The target is a putative integron gene cassette protein from an uncultured bacterium.

Target sequence: MLASDYRRFKAIHHLAVASGYETLQASLRALELSLPELMEVLHQIEWDNGDRLFTTENCILHFTEIGSQRLTTWRHAIQSLGIAL

Starting minibinder sequence: SANVKLTPKEKARKKEYKKKFPKLSDKLARKIVLIGRRLVALLSKGEIEVVAFAAKILVAYLMGEEGFSEKEAEKIGALLLKKAIKDYKAAQ

Folding the sequences together gives this model.
Amino acid sequence: MLASDYRRFKAIHHLAVASGYETLQASLRALELSLPELMEVLHQIEWDNGDRLFTTENCILHFTEIGSQRLTTWRHAIQSLGIAL
Amino acid sequence: SANVKLTPKEKARKKEYKKKFPKLSDKLARKIVLIGRRLVALLSKGEIEVVAFAAKILVAYLMGEEGFSEKEAEKIGALLLKKAIKDYKAAQ
Repeated sequence: MLASDYRRFKAIHHLAVASGYETLQASLRALELSLPELMEVLHQIEWDNGDRLFTTENCILHFTEIGSQRLTTWRHAIQSLGIAL
Repeated sequence: SANVKLTPKEKARKKEYKKKFPKLSDKLARKIVLIGRRLVALLSKGEIEVVAFAAKILVAYLMGEEGFSEKEAEKIGALLLKKAIKDYKAAQ
């Protein structure tokens, strides 16, 4: 169970970093991920949360209302730990 | 940051963490104490959900990146929360 919790943390961290960039391309460069790898991360987060959290349009990552609320909490928690975004 | 100075109370807490959890390095124990300072600030803003989630992330980090057992990581997280809540209440 906690091994899956660590995997979920890493996915959320990737999303939190990606949310700081204007485009998917910039996110991919910052994370050193391919597009399929990033999409897998995003889908895993939605699967784990049971809600639609984001959409992609014109190579821009958009967040739903629920996605934005959860992202705010996640970013604040990660920042409180001193983990770089 | 690595240059942030600990208060005397925080220095004593670092020593307590290292005594209770000998596997903690000085650097990691210092980091945990500084996290506690930030959690008190979040509690003061009413950000209880953020604090709870941060504790869960710390437990996962200790296990996944620092090699702690689940039991020991959870004890560290619980002690951190207990101290942060105590400090918050004392400041009210």

Every structure and every effect on binding described here comes from computation, not from experiment.

## Trial 1: Position 53

F53, on the binder's third helix, rests against the target's W74 and A77. Is swapping F to E at position 53 likely to make the binder stickier?

No, it is predicted to be less sticky, so the starting design remains the parent sequence, the one each swap builds on. E53 touches the target's T73 and W74 and hydrogen bonds to W74, but loses A77, while binder L58 picks up target L81. In this setting, the hydrogen bond probably does not repay the loss of a large nonpolar ring.

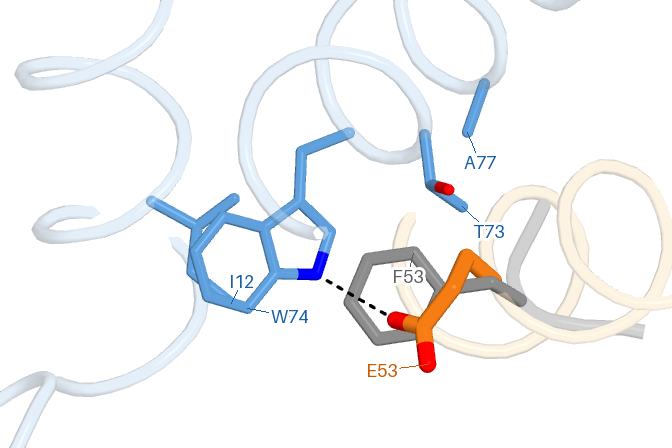
F to E at position 53, with the old side chain gray, the new one orange, and target residues I12, T73, W74 and A77 blue. Only one of the repeated predictions is pictured each time, with dashes for its possible hydrogen bonds; only those that persist from model to model count as bonds in the text.

## Trial 2: Position 61

Farther along the third helix, Y61 has no consistent contact with the target. Would you class Y to E at position 61 as affinity-enhancing, affinity-reducing or neutral?

Strongly affinity-reducing, by prediction. The binder can no longer be placed reliably on the target. The contacts do not explain why this position matters so much.

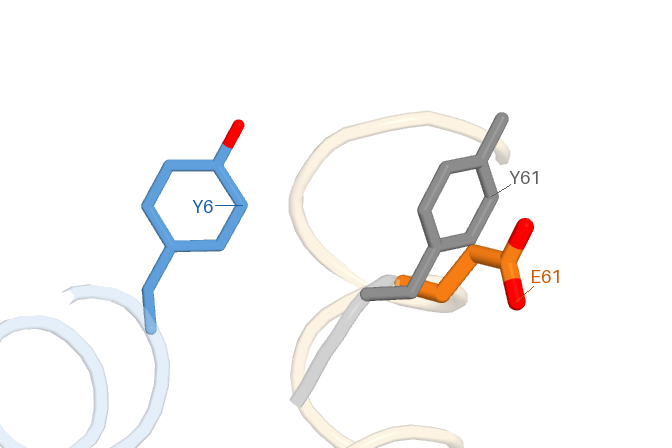
Y to E at position 61, shown with the target's Y6.

## Trial 3: Positions 50 and 59

On the same helix, V50 nestles against the target's T73, H76 and A77, while V59 has no lasting partner there. With V to T at position 50 and V to L at position 59, is the variant predicted to be the better binder?

No, it is predicted to be far worse, and no dependable complex emerges. Threonine may put a hydroxyl where a methyl fits, or leucine may crowd the binder's own fold. Because the swaps come together, neither can take the blame alone.

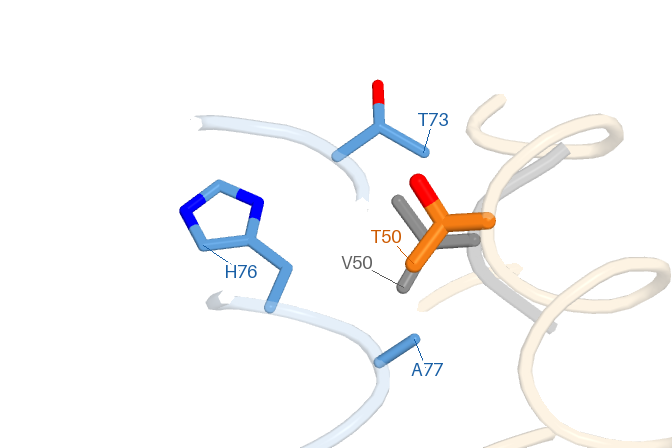
V to T at position 50, shown with the target's T73, H76 and A77.

## Trial 4: Position 64

G64, on the third helix, only grazes the target's Y6. Is G to M at position 64 worth pursuing for binding?

No, it is expected to bind worse. M64 does settle against Y6, so an added contact need not be a gain. Perhaps fitting a long, flexible side chain into glycine's place costs more than the contact returns.

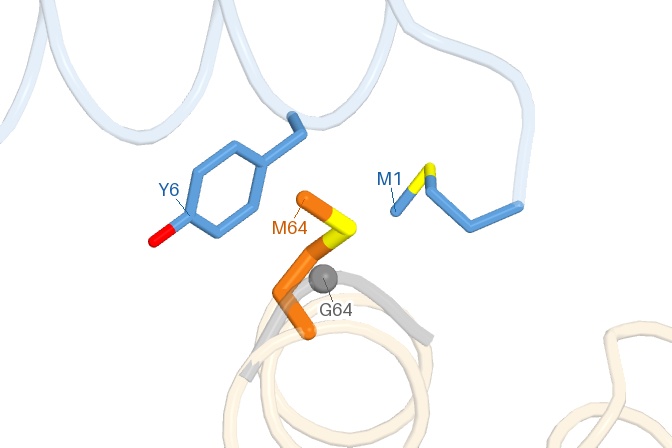
G to M at position 64, shown with the target's M1 and Y6.

## Trial 5: Position 39

On the binder's second helix, L39 brushes the target's S80. Would L to I at position 39 make the binder better?

Probably not; it looks far worse in the prediction, and its position on the target becomes uncertain. Isoleucine matches leucine in size but branches closer to the backbone, which may disturb how this helix fits against its neighbors.

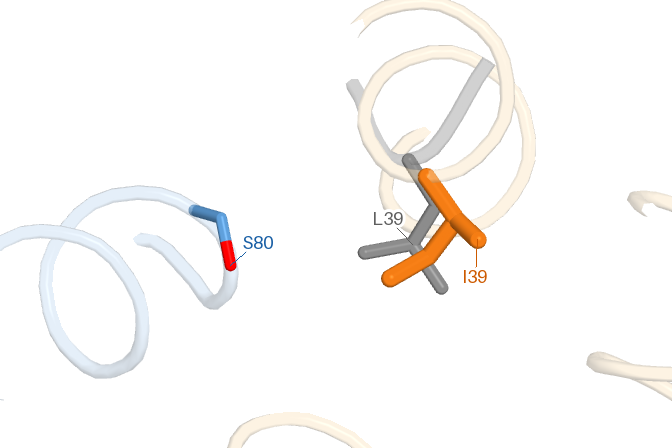
L to I at position 39, shown with the target's S80.

## Trial 6: Position 49

E49, on the third helix, leans on the target's T73. For binding, is E to R at position 49 an upgrade or a downgrade?

Neither; it is a predicted sideways move, and the parent sequence keeps E49. R49 only skims T73. Since reversing the charge changes so little, this side chain probably contributes little.

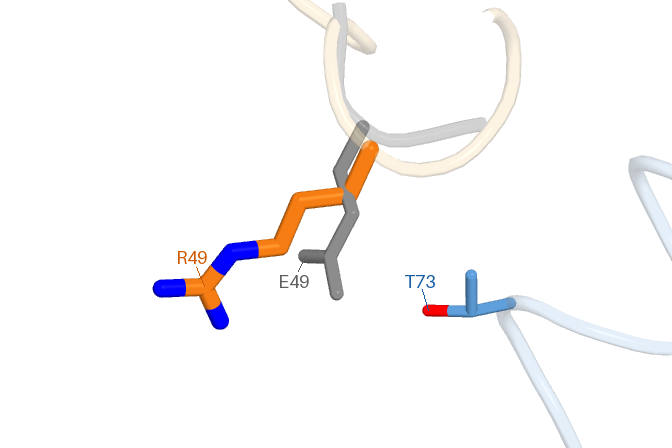
E to R at position 49, shown with the target's T73.

## Trial 7: Position 38

R38, on the second helix, lies against the target's S80 and hydrogen bonds to its backbone. Is R to W at position 38 likely to make the binder stickier?

No, it is predicted to be much less sticky, with no trustworthy bound arrangement. A rigid, bulky tryptophan probably cannot reproduce the way arginine reaches out to donate a hydrogen bond to the backbone.

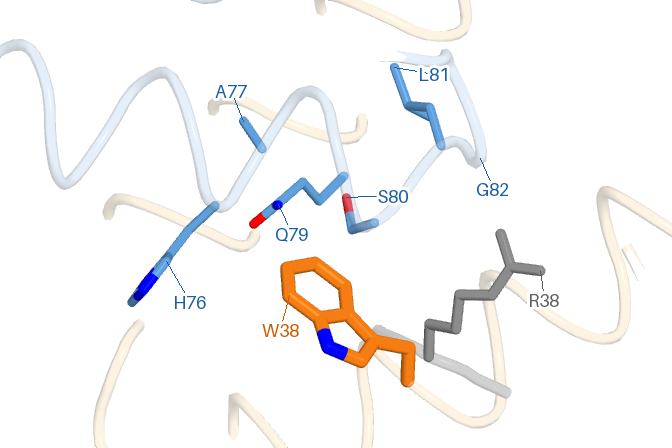
R to W at position 38, shown with target residues including Q79, S80 and L81.

## Trial 8: Position 35

I35, also on the second helix, makes a nonpolar contact with the target's L81. Does I to M at position 35 enhance affinity, reduce it or leave it alone?

It sharply reduces predicted affinity, and the way the proteins meet is left unresolved. Methionine is also nonpolar, so the position may depend on isoleucine's particular shape.

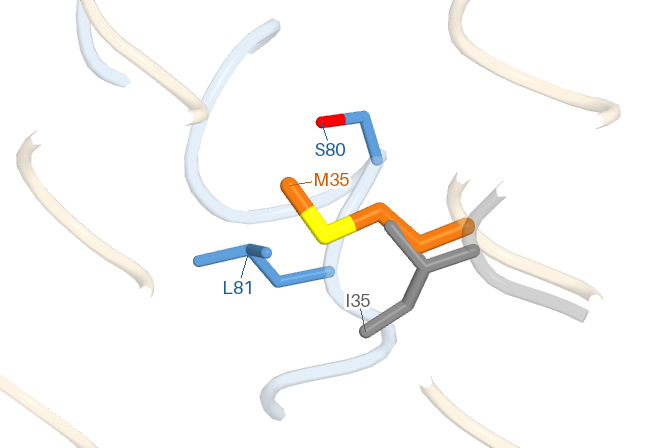
I to M at position 35, shown with the target's S80 and L81.

## Trial 9: Position 49

Return to binder E49, which sits against the target's T73. Is the variant with E to D at position 49 predicted to be the better binder?

No, it is predicted to be comparable, and the swap is not kept. The shorter D49 hardly reaches T73, while binder A60 gains a contact with target D5. Close contact between position 49 and T73 appears dispensable.

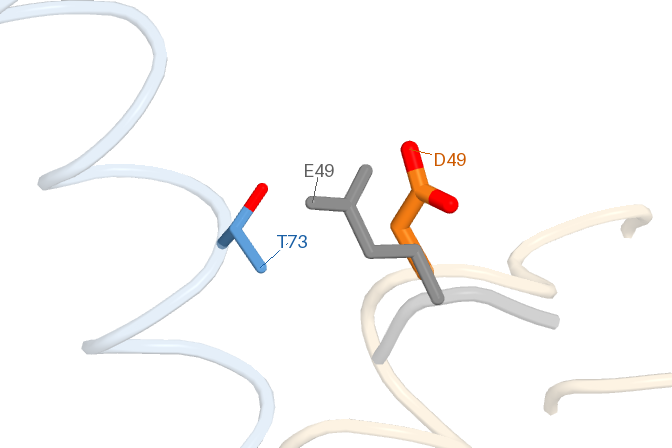
E to D at position 49, shown with the target's T73.

## Trial 10: Position 66

E66, on the third helix, has no regular partner on the target. Is E to H at position 66 worth pursuing for binding?

Yes, it is computed to bind better, and H66 joins the parent sequence. Histidine makes no consistent target contact either, so the contacts leave the gain unexplained. Removing a negative charge might act indirectly, through the binder's local shape or electrostatics.

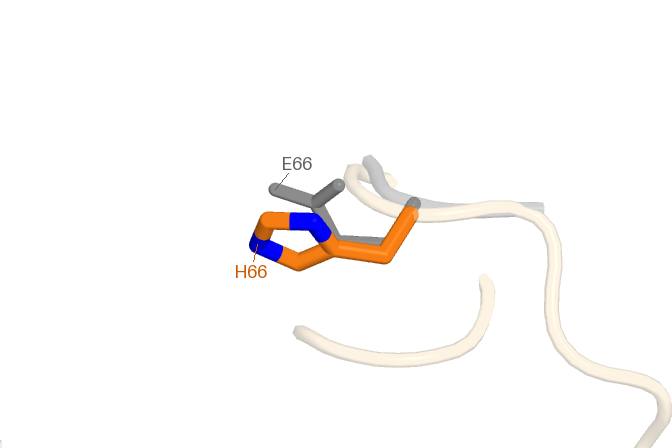
E to H at position 66, with no target residue close enough to be drawn.

## Trial 11: Position 57

I57, on the third helix, touches the target's F9 and L81. Would I to F at position 57 make the binder better?

Probably, yes: predicted binding improves, and F57 is carried forward with H66. The ring keeps F9, gives up L81, and reaches the target's I12, W74, A77 and I78. Meanwhile, binder F53 shifts from target A77 to T73. The larger aromatic side chain probably fills the nonpolar space between the target's helices more completely.

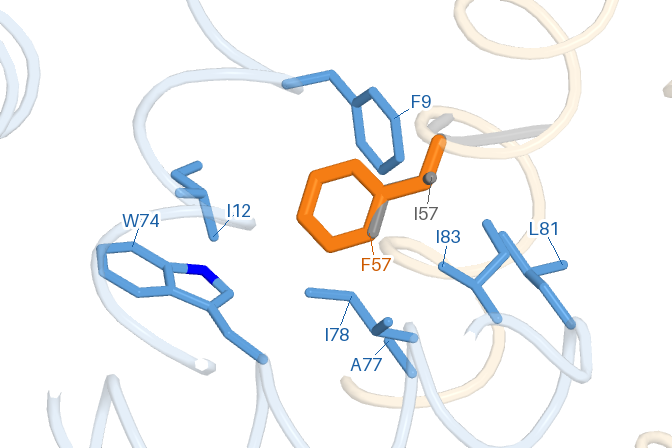
I to F at position 57, shown with target residues including F9, I12, W74, A77 and I78.

## Trial 12: Position 49

In the current parent sequence, E49 forms a salt bridge with the target's R70 as well as touching T73. Is E to M at position 49 an upgrade or a downgrade?

Neither; modelled binding is about the same, so E49 stays. M49 loses the salt bridge and makes only glancing contact with T73. The charge pair may be worth little, as is common where water competes for both partners.

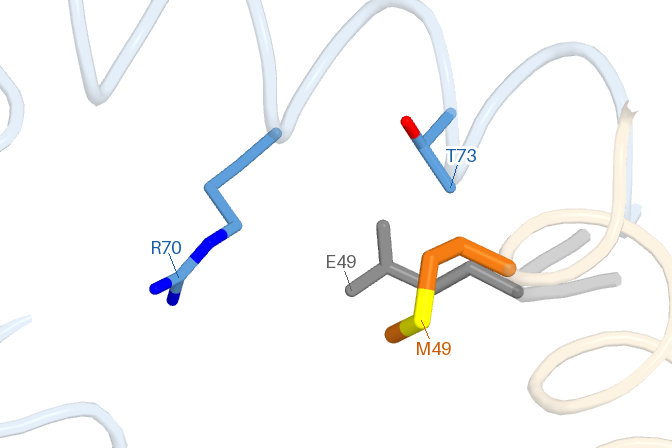
E to M at position 49, shown with the target's R70 and T73.

## Trial 13: Position 35

Binder I35 still rests against the target's L81. Is I to L at position 35 likely to make the binder stickier?

No, it is expected to be far less sticky, and it finds no convincing placement. With both leucine and methionine faring badly, isoleucine's branch next to the backbone seems important, whether for meeting L81 or for supporting the binder's fold.

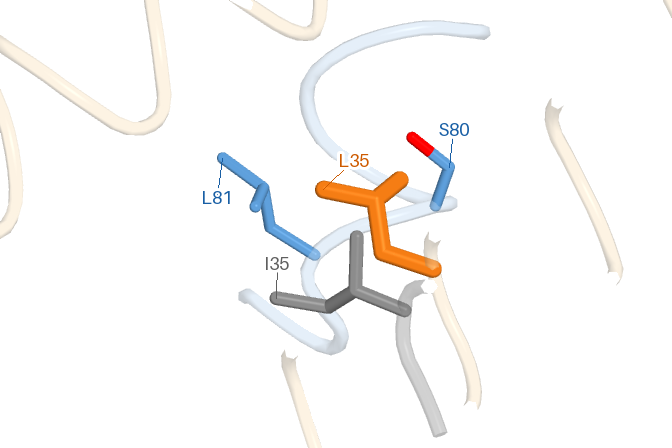
I to L at position 35, shown with the target's S80 and L81.

## Trial 14: Positions 42 and 57

L42, on the second helix, just brushes the target's S80, while binder F57 sits among the target's F9, I12, W74, A77 and I78. Taken together, are L to F at position 42 and F to L at position 57 affinity-enhancing, affinity-reducing or neutral?

Affinity-reducing, by a wide predicted margin. F42 meets target H76, and L57 keeps F9, A77 and I78 and adds L81, but loses I12 and W74. Binder F53 gains the target's I12 and A77, and both it and binder E49 let go of T73. Losing the ring at position 57 is a plausible cause, but the added bulk at position 42 could also be responsible.

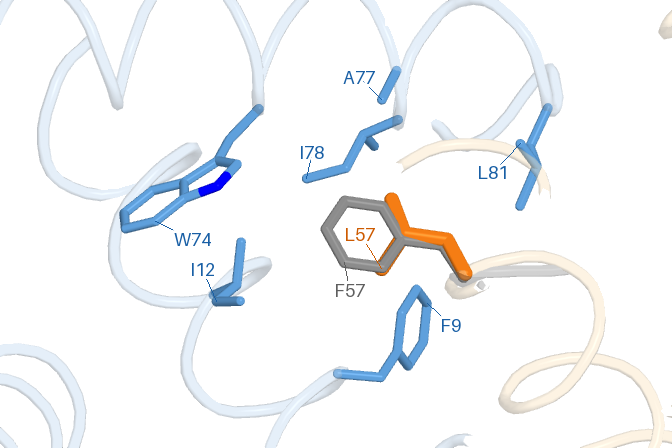
F to L at position 57, shown with the target's F9, I12, W74, A77, I78 and L81.

## Trial 15: Position 60

A60, on the third helix, touches the target's F9. Is the variant with A to L at position 60 predicted to be the better binder?

No, it is predicted to be worse. L60 contacts the target's D5 as well as F9, and binder K31 gains a hydrogen bond to the backbone of target L81. These additions do not account for the loss, though leucine may be too bulky for the two surfaces to sit comfortably together.

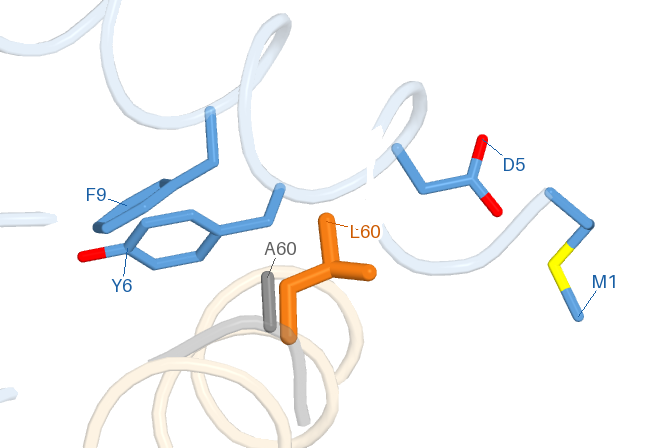
A to L at position 60, shown with the target's M1, D5, Y6 and F9.

## Trial 16: Positions 53 and 61

Binder F53 now lies against the target's T73 and W74, and binder Y61 against its I83. Is the combination of F to E at position 53 and Y to E at position 61 worth pursuing?

Yes, it is predicted to bind better, and both swaps enter the parent sequence. E53 forms a salt bridge with the target's R8 while still touching W74, and E61 lies against target F9.

Each swap lost on its own in the starting design, which lacked F57 and H66. One possibility is that F57 now covers the nonpolar surface around W74 and A77, freeing position 53 to pair with a charge. The two glutamates might also depend on each other, since neither is tested alone in this background.

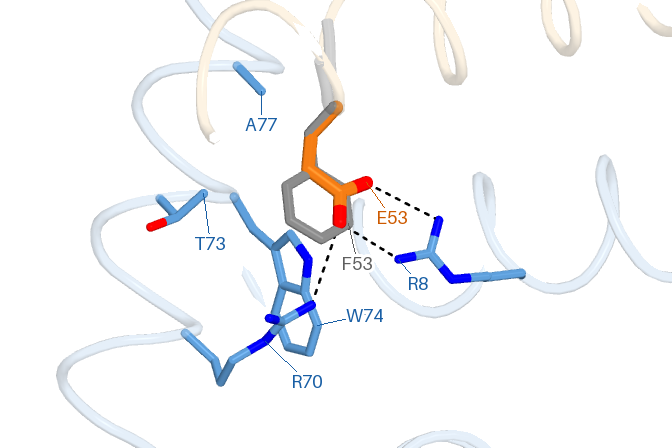
F to E at position 53, shown with the target's R8, R70, T73, W74 and A77.

## Trial 17: Position 58

L58, on the third helix, has only faint contact with the target's L81. Would L to N at position 58 make the binder better?

Probably not; computed binding looks far worse, and the variant has no well-defined seat on the target. Asparagine is polar and less suited to helices, so it may weaken the structure that presents the neighboring F57.

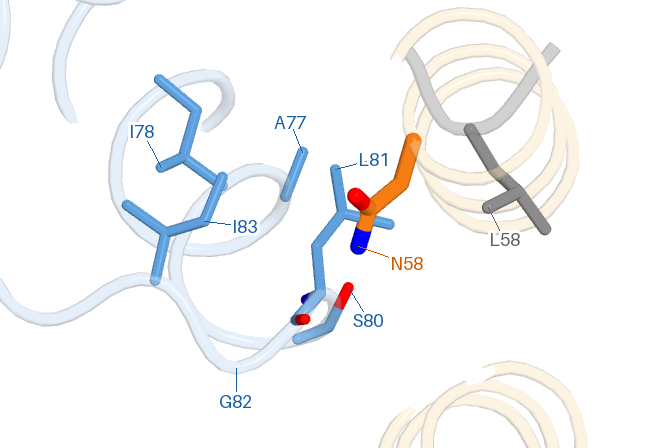
L to N at position 58, with the variant laid onto the earlier design's pose and target residues including A77, I78 and L81 drawn.

## Trial 18: Position 49

Binder E49 continues to pair with the target's R70 and touch T73. Is E to K at position 49 an upgrade or a downgrade?

Neither; the prediction is a sideways move, and the parent sequence is unchanged. K49 loses the salt bridge and scarcely meets T73, which again suggests that neither interaction contributes much.

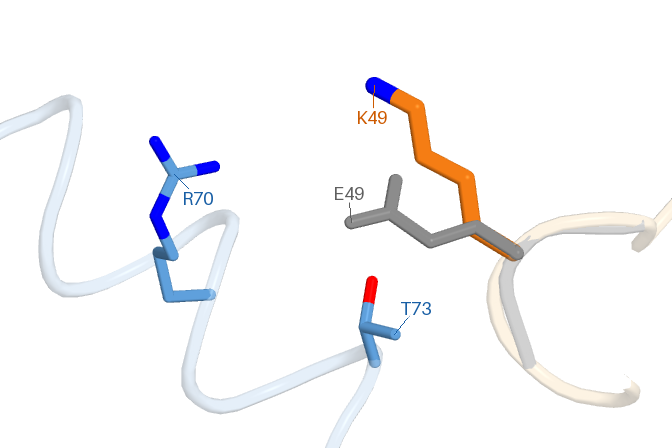
E to K at position 49, shown with the target's R70 and T73.

## What this target wants

The best design comes from trial 16 and is predicted to bind far better than the start, with a confidently modelled interface. It carries F to E at position 53, I to F at position 57, Y to E at position 61 and E to H at position 66.

Final sequence: SANVKLTPKEKARKKEYKKKFPKLSDKLARKIVLIGRRLVALLSKGEIEVVAEAAKFLVAELMGEHGFSEKEAEKIGALLLKKAIKDYKAAQ

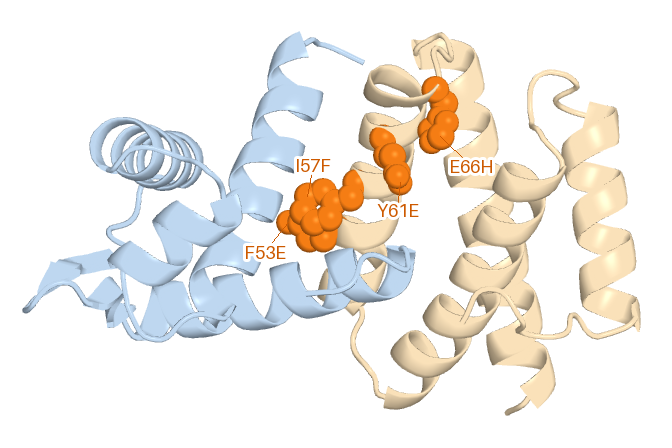
The whole final complex, with the target pale blue, the binder pale orange, and side chains that differ from the start as orange spheres.

The predictions favor a nonpolar center on the binder's third helix, with an aromatic F57 against the target's F9, I12, W74, A77 and I78. Small side chains flank it: V50 and A54 by target A77, and A60 by target D5 and F9. On the second helix, they favor isoleucine at position 35 against target L81, and arginine at position 38 to bond with the backbone of target S80.

Around this center, the modelled interface is more polar. Binder E53 pairs with target R8, and binder E65 pairs with target K10 and hydrogen bonds to Y6, while the nearby binder M63 touches target M1. Glutamates at positions 53 and 61 are favored as a pair with F57 and H66 present, and H66 helps without any consistent contact. Position 49 accepts acidic, basic and nonpolar side chains alike, despite its salt bridge.

The predictions argue against extra bulk at binder positions 60 and 64, tryptophan at 38, asparagine at 58, and even the mild changes of shape tried at 35 and 39. They favor a close fit over simply adding contacts, and they suggest that a swap rejected in one background can be worth another look once its neighbors have changed.